# Reading a minibinder interface on a thioredoxin-like protein

An exposed β-strand poses a chemical problem: its backbone amides and carbonyls are already satisfied by water, so a binder has to replace those hydrogen bonds and offer something more. On this thioredoxin-like protein from Bacillales, such a strand lies beside a helix that mixes polar and hydrophobic side chains. The binder is a 64-residue miniprotein.

Target sequence: MKPIRYMLLGFLAIIIFSGCSKSSKEFIEELKPQHSNYKLHLFYTDGSTPYNEMNEVQVFINSSPVFKDNITEMNGHDYSERLNKKLKKLGITTYPMYVLMNKDGVVYKSPYLSEMKSLIKQELKLN

Starting binder: PEAVAFRDPASDTYFVFLRVGDPDDREIPAVQVDDGDTEEEVLALLDDPEARELYREFVRRLRQ

Predicted structure:
């Protein structure tokens, strides 16, 4: 028997395996909150250390018990070409990007922290 | 790999930032810590074993 048939099956398995490490659906599930009603994600540009921006978000969250009670999970994400490809599928093409998630998915996204603060206030019905 | 916290002396709540993951998928989960939380209570909020180990190391260094 010629091994050509096994090579074709192995080749197809390699192509399938190599072409799909994660789907957009799997990526969204990884971003959802595990322990709170909301999770805030900060996606940063290449070569940036985002600690100043993450600290500013921390100050905002700590500014009200309503924010602290509802947004107990936050995640910063270093830029990579691999991550950028996943974000493009979600319509995220501008950096930095702030993304608010609930258990159903993306609630808001904005490249501007001031806008994200306003959207969070609106979401949580603060005056 | 690093664990960093920025504390406002006037606040009883802060985030500990825990840089974890592979070079192509590196992230900084942040765990919210209140004054009075035990180490075990905070660890229960961390699903990633690497993040849990970084937090244990962070606490250990604070005790020194």
């Amino acid at each position: 028997m010629k091994p050509i048939r096994y090579m074709l099956l192995g080749f197809l398995a390699i192509i399938i395996f190599s072409g799909c490490s994660k789907s957009s659906k799997e990526f969204i599930e990884e971003l959802k909150p595990q322990h709170s009603n909301y999770k805030l994600h900060l996606f940063y540009t290449d070569g940036s250390t985002p600690y100043n921006e993450m600290n500013e978000v921390q100050v905002f969250i700590n500014s009200s018990p309503v924010f602290k009670d509802n947004i107990t999970e936050m995640n910063g994400h270093d830029y990579s070409e691999r991550l950028n490809k996943k974000l493009k599928k979600l319509g995220i093409t501008t950096y930095p990007m702030y993304v608010l998630m609930n258990k159903d998915g993306v609630v808001y996204k904005s490249p501007y922290l001031s806008e994200m603060k306003s959207l969070i206030k609106q979401e949580l019905k603060l005056n | 790999p690093e664990a960093v916290a920025f504390r406002d002396p006037a606040s009883d709540t802060y985030f500990v930032f825990l840089r974890v993951g592979d070079p192509d998928d590196r992230e900084i989960p942040a765990v919210q810590v209140d004054d009075g939380d035990t180490e075990e209570e905070v660890l229960a909020l961390l699903d990633d074993p690497e993040a849990r180990e970084l937090y244990r190391e962070f606490v250990r260094r604070l005790r020194q």

All structures and outcomes here are computed predictions, with no experimental check. Each round mutates the working design, the best so far, and is compared with it.

At the start, the binder's third strand pairs with the target's backbone at M74 and G76. Its first two strands lie against the target helix bearing Y51, M54, N55 and Q58.

## Along the pairing strand

Round 1 makes Q32->R in the binder's third strand, where the glutamine packs against target T72. The variant ranks better and becomes the working design. R32 lies along target K68 and hydrogen-bonds to its backbone, although binder T13 loses a backbone bond to target N62 and binder L45 loosens from target H35. Arginine's reach probably lets it find a backbone acceptor despite the lysine's like charge.

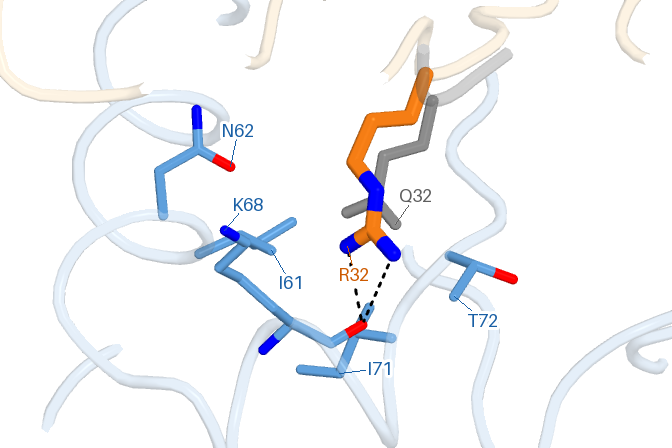
Q32->R near target K68 and T72, with the old side chain gray, the new one orange and target residues blue. Each close-up shows one of several predicted models, with close polar atoms joined by dashes; the text goes by what most predictions agree on, which may be fewer bonds.

Round 2 tries I28->K. This binder isoleucine packs on target M54 and G76 and makes backbone hydrogen bonds to N75 and G76. The mutant scores far below the working design, and no reliable binding mode emerges. Lysine likely brings a charge into a sheltered spot while giving up a shape well suited to strands.

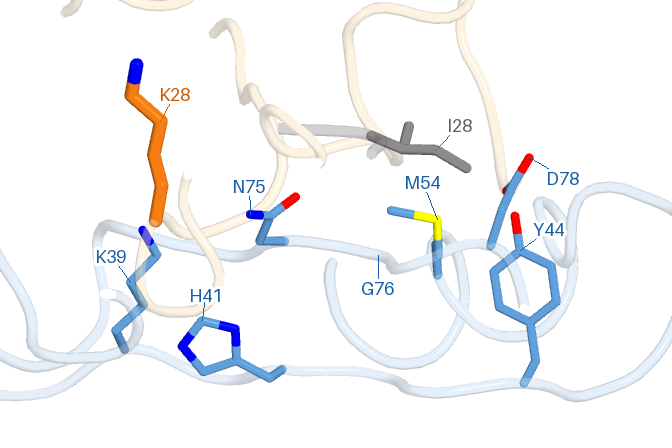
I28->K overlaid on the earlier pose, near target Y44, M54 and G76.

In round 3, R32->I replaces the arginine that holds target K68. It underperforms heavily in silico, leaving the complex uncertain. Glutamine and arginine are both flexible and polar at the tip, whereas isoleucine is short, branched and unable to donate a side-chain hydrogen bond, which may explain the difference.

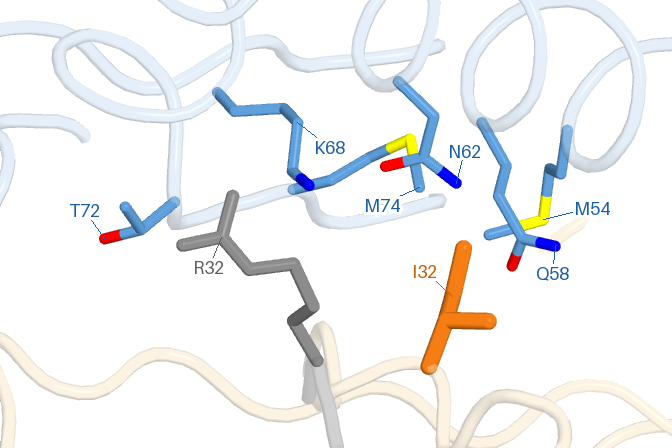
R32->I overlaid on the earlier pose, near target K68 and T72.

## The sheet against the target helix

Round 4 combines D8->S/F15->R. Binder D8, in a loop, only grazes target Q58, V59 and N62; F15, in the second strand, packs on Q58 and M74 and makes a backbone hydrogen bond to Q58. The pair ranks much worse, with no dependable pose. Trading a ring for a charge beside methionine is the likelier cause, though the mutations are not separated.

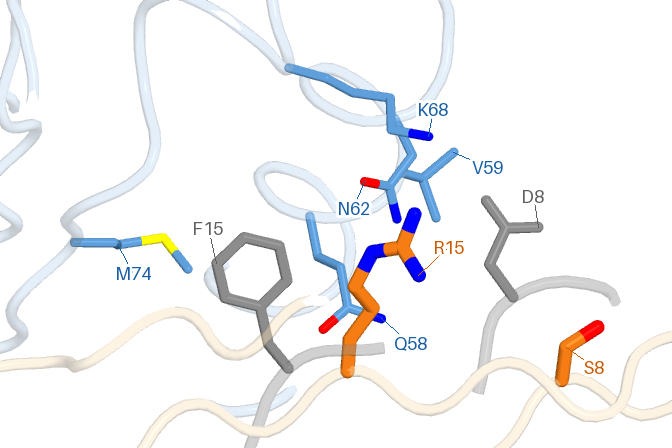
D8->S/F15->R overlaid on the earlier pose, near target Q58, N62 and M74.

Round 5 makes Y14->R/F15->L, changing the same phenylalanine and a neighbor that just brushes target Q58. This variant is far inferior by the score and cannot be placed with confidence. Leucine stays hydrophobic but lacks a broad, flat face; that may matter, or R14 may disturb the binder's fold.

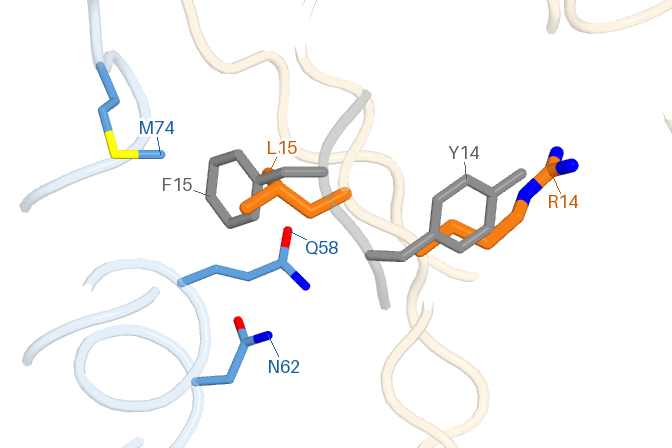
Y14->R/F15->L overlaid on the earlier pose, near target Q58 and M74.

Round 6 brings F17->I/L45->E. Binder F17 rests on target Y51, M54 and M74, while L45, on the binder's first helix, scarcely reaches target H35. The combination is expected to hurt greatly, and its docking is unresolved. Isoleucine may underfill the space the ring occupied, but the new glutamate could share the blame.

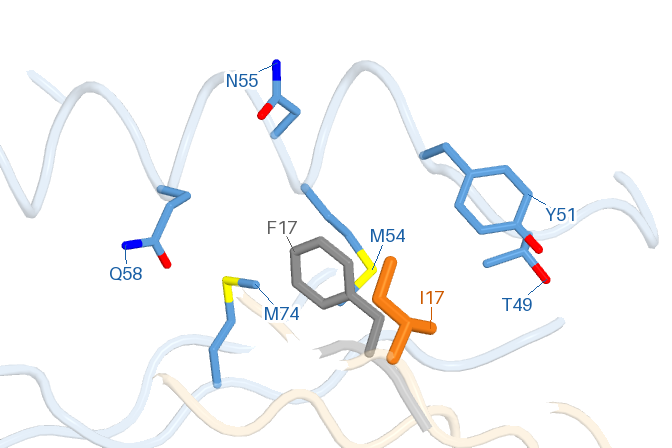
The F17->I mutation near target Y51, M54 and M74.

## The strand edge and the binder's N-terminus

Round 7 tests E27->L in the third strand, where the glutamate hydrogen-bonds to target N75 and packs on H77. The result ranks far worse, without a trustworthy pose. Leucine could still pack but cannot accept a side-chain hydrogen bond, so these polar neighbors seem to prefer a polar partner.

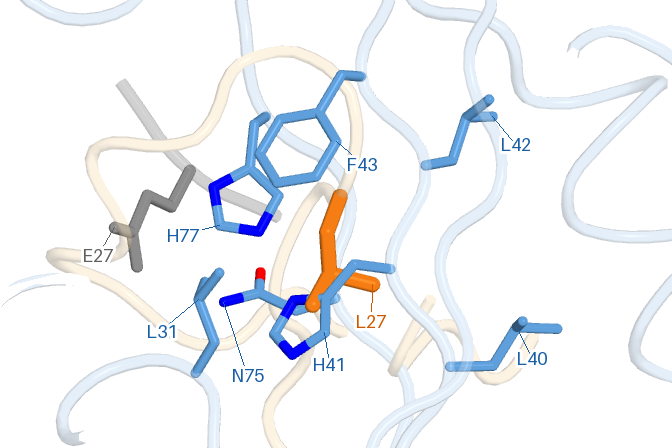
E27->L overlaid on the earlier pose, near target N75 and H77.

Round 8 introduces A30->P, at an alanine that packs on target M74 and pairs with its backbone. The mutant scores well below the working design and finds no settled orientation. Proline has no amide hydrogen and fits poorly within a strand, so it probably breaks the pairing.

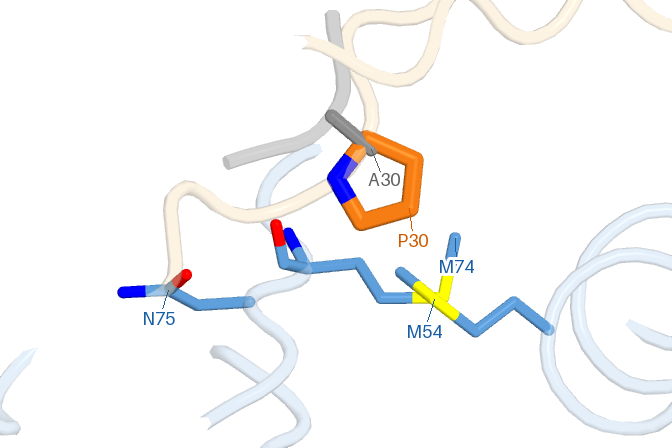
A30->P overlaid on the earlier pose, near target M74 and N75.

Round 9 makes P1->F at the binder's N-terminus, which has only a glancing contact with target Y51. It underperforms by a wide margin in silico, and the binding mode becomes unclear. So slight a contact does not explain this result.

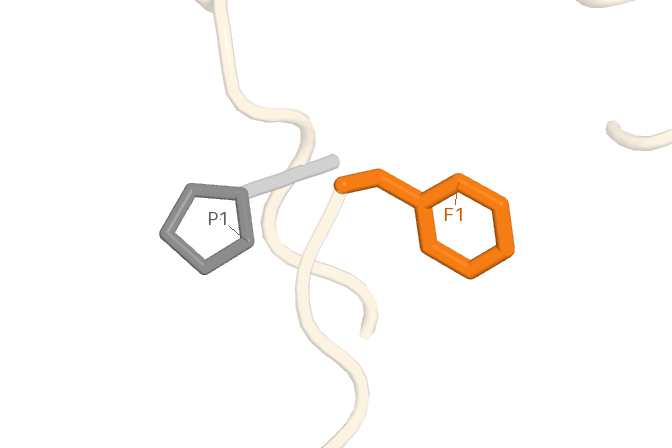
P1->F overlaid on the earlier pose, with no target residue close enough to draw.

Round 10 pairs R26->Y/A30->V. Binder R26, in the loop before the third strand, packs on target D78 and bonds to it backbone to backbone; A30 does likewise with M74. The variant is much inferior by the score, with no convincing complex. Valine, like proline, may crowd a site that fits alanine, although the tyrosine's share is unknown.

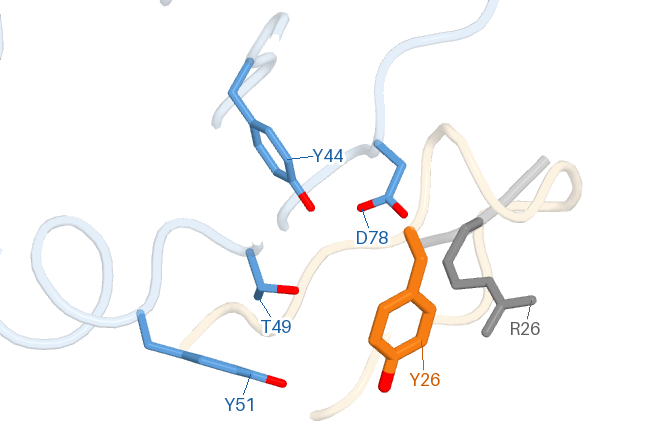
R26->Y from the pair, overlaid on the earlier pose, near target Y44, Y51 and D78.

## Beside target Q58 and M74

Round 11 makes F15->Q alone, replacing the ring that lies on target Q58 and M74. The mutation is expected to hurt severely, and no pose is predicted with confidence. Here the loss can be assigned to position 15, suggesting that a flexible amide cannot stand in for the ring's packing surface.

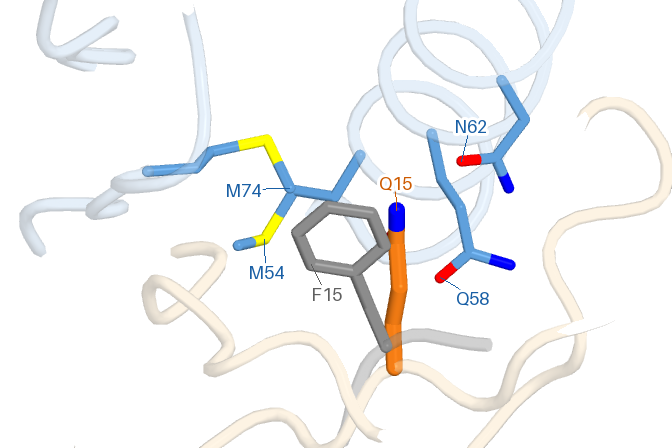
F15->Q overlaid on the earlier pose, near target Q58 and M74.

Round 12 tries F15->P/L54->A, changing that ring along with a leucine in the binder's second helix that makes no lasting target contact. The pair ranks far worse and its placement is unreliable. Proline removes the aromatic face and likely distorts the strand, while the alanine might weaken the binder's own packing.

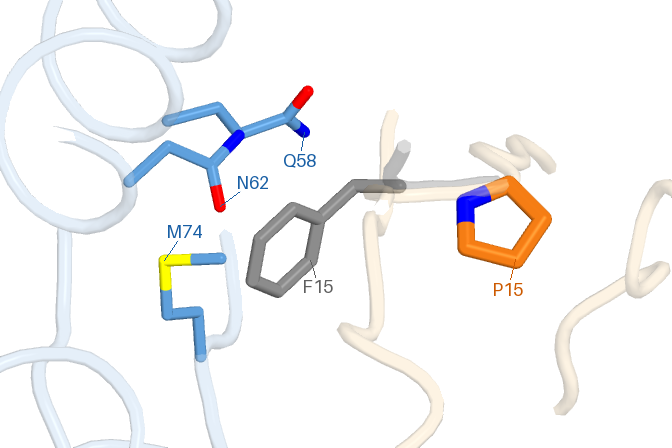
The F15->P mutation near target Q58, N62 and M74.

## The binder's loops and first helix

Round 13 makes D35->P in the loop after the third strand, where the aspartate has no steady contact with the target. The variant scores far above the working design and replaces it. P35 also stays clear of the target, but binder F15 gains packing on target N62, and binder I28 on target Y51. The effect seems indirect: proline may stiffen the loop and help position the sheet.

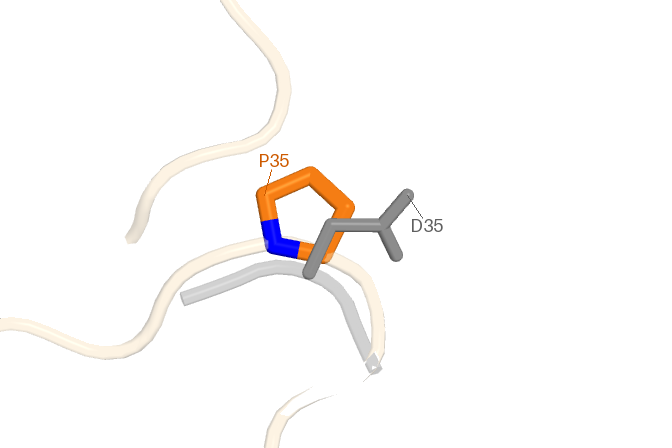
D35->P, with no target residue close enough to draw.

Round 14 combines T13->V/A44->F. Binder T13, in a loop, now only skims target N62, and A44, in the first helix, skims H35. The pair underperforms badly in silico. V13 holds no contact, F44 packs on target R82, and the pose shifts. Binder R32 loses its bond to the K68 backbone, and binder I28 and D47 lose packing on target T49 and H35, respectively. The bulky ring may buy one contact at the cost of others, though its effect is not isolated.

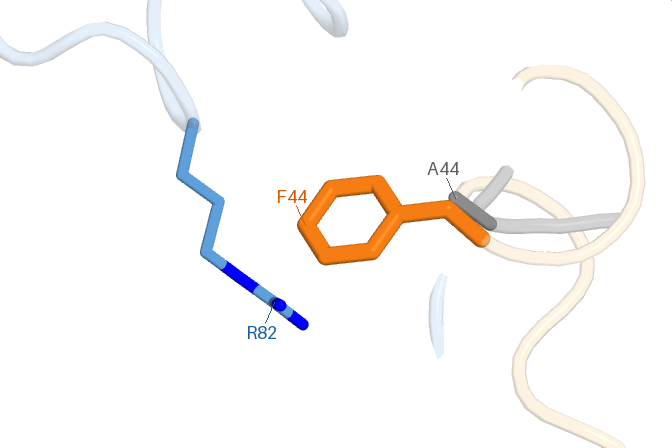
A44->F near target R82, with the old binder laid onto the new pose.

## The patch around target Y51

Round 15 makes F17->W, where the binder's phenylalanine now packs on target Y51, M54, N55 and Q58. The mutant is far inferior by the score. W17 keeps M54 but otherwise contacts M74 and N75, while binder E2 and I28 lose their hydrogen bond and packing, respectively, with target Y51. Together with the isoleucine variant, this suggests a site fitted to phenylalanine's size and shape.

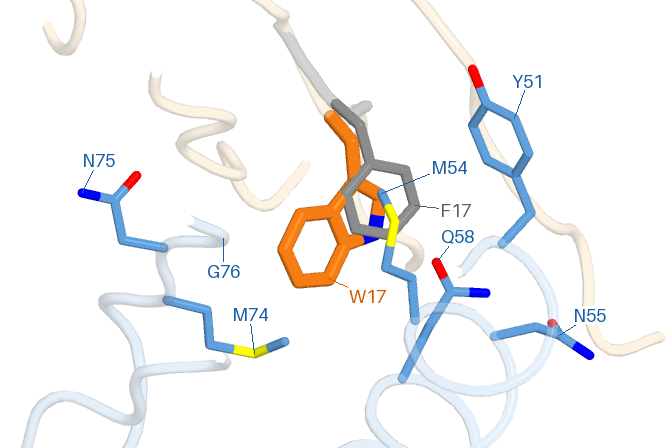
F17->W near target Y51, M54, M74 and N75.

## The approach to the pairing strand

Round 16 brings D24->E/P29->H. Binder D24, in a loop, makes a backbone hydrogen bond with target S80, and P29, in the third strand, lightly touches M74 and N75. The pair outperforms the working design in silico and is carried forward. Both new residues keep the old contacts. Binder I28 trades target T49 for Y44 and P50, and binder P9 gains packing on target V59. Removing a proline may let the strand settle, but neither mutation can be credited alone.

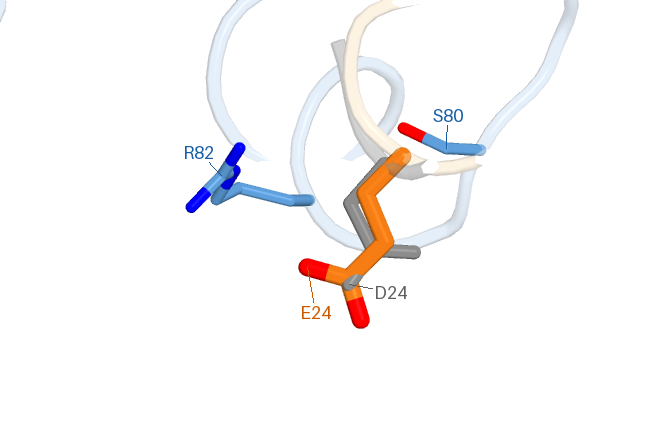
The D24->E mutation near target S80 and R82.

Round 17 tries R26->L, at the residue that packs on target D78 and pairs with its backbone. It ranks about the same, so the working design stays. L26 preserves both interactions, suggesting that this position does not depend on its charge. Binder H29 and R32 gain packing on target N75 and N62, respectively, while the salt bridge from binder R19 to D78 and the bond from binder E27 to N75 disappear. That last bond therefore seems dispensable here, and may not fully explain round 7.

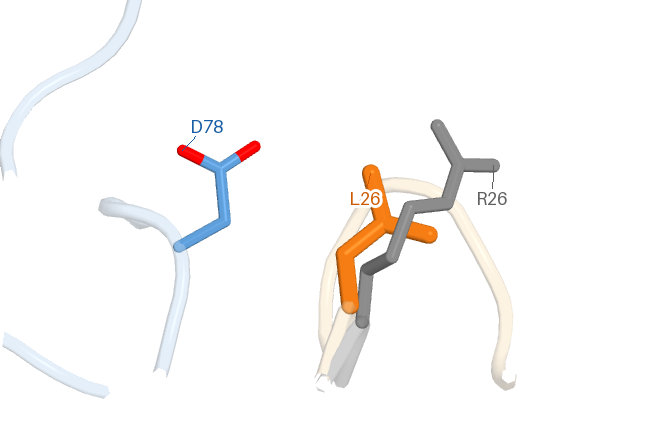
R26->L beside target D78.

## What the target wants from a binder

The best design carries Q32->R/D24->E/P29->H/D35->P. It ranks far better than the start, and its interface is predicted with confidence.

Final binder: PEAVAFRDPASDTYFVFLRVGDPEDREIHAVRVDPGDTEEEVLALLDDPEARELYREFVRRLRQ

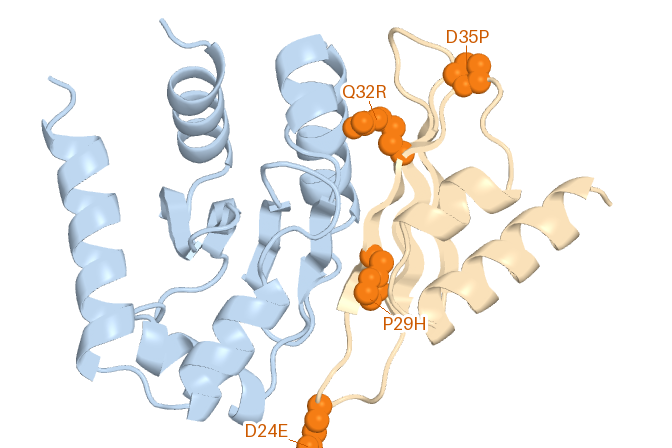
The final complex, with the target pale blue, the binder pale orange and side chains that differ from the start as orange spheres.

The predictions favor a binder that continues the target's sheet, with positions 26, 28 and 30 hydrogen-bonding to the backbone of target D78, G76 and M74. Position 28 suits a branched hydrophobic residue against target Y51 and M54, and position 30 a small alanine. Position 26 accepts arginine or leucine. Glutamate is preferred to leucine at 27, by target N75 and H77, and arginine does best of those tried at 32, reaching the K68 backbone.

Against the target helix, the predictions favor phenylalanine at binder positions 15 and 17, covering the stretch from target Y51 to N62. They disfavor polar replacements at 15, a larger ring at 17, lysine at 28, isoleucine at 32 and proline at 30, within the paired strand. Positions with little target contact also deserve care: phenylalanine at the N-terminus is expected to hurt greatly, whereas proline in the loop at 35 gives the largest computed gain without any steady contact of its own.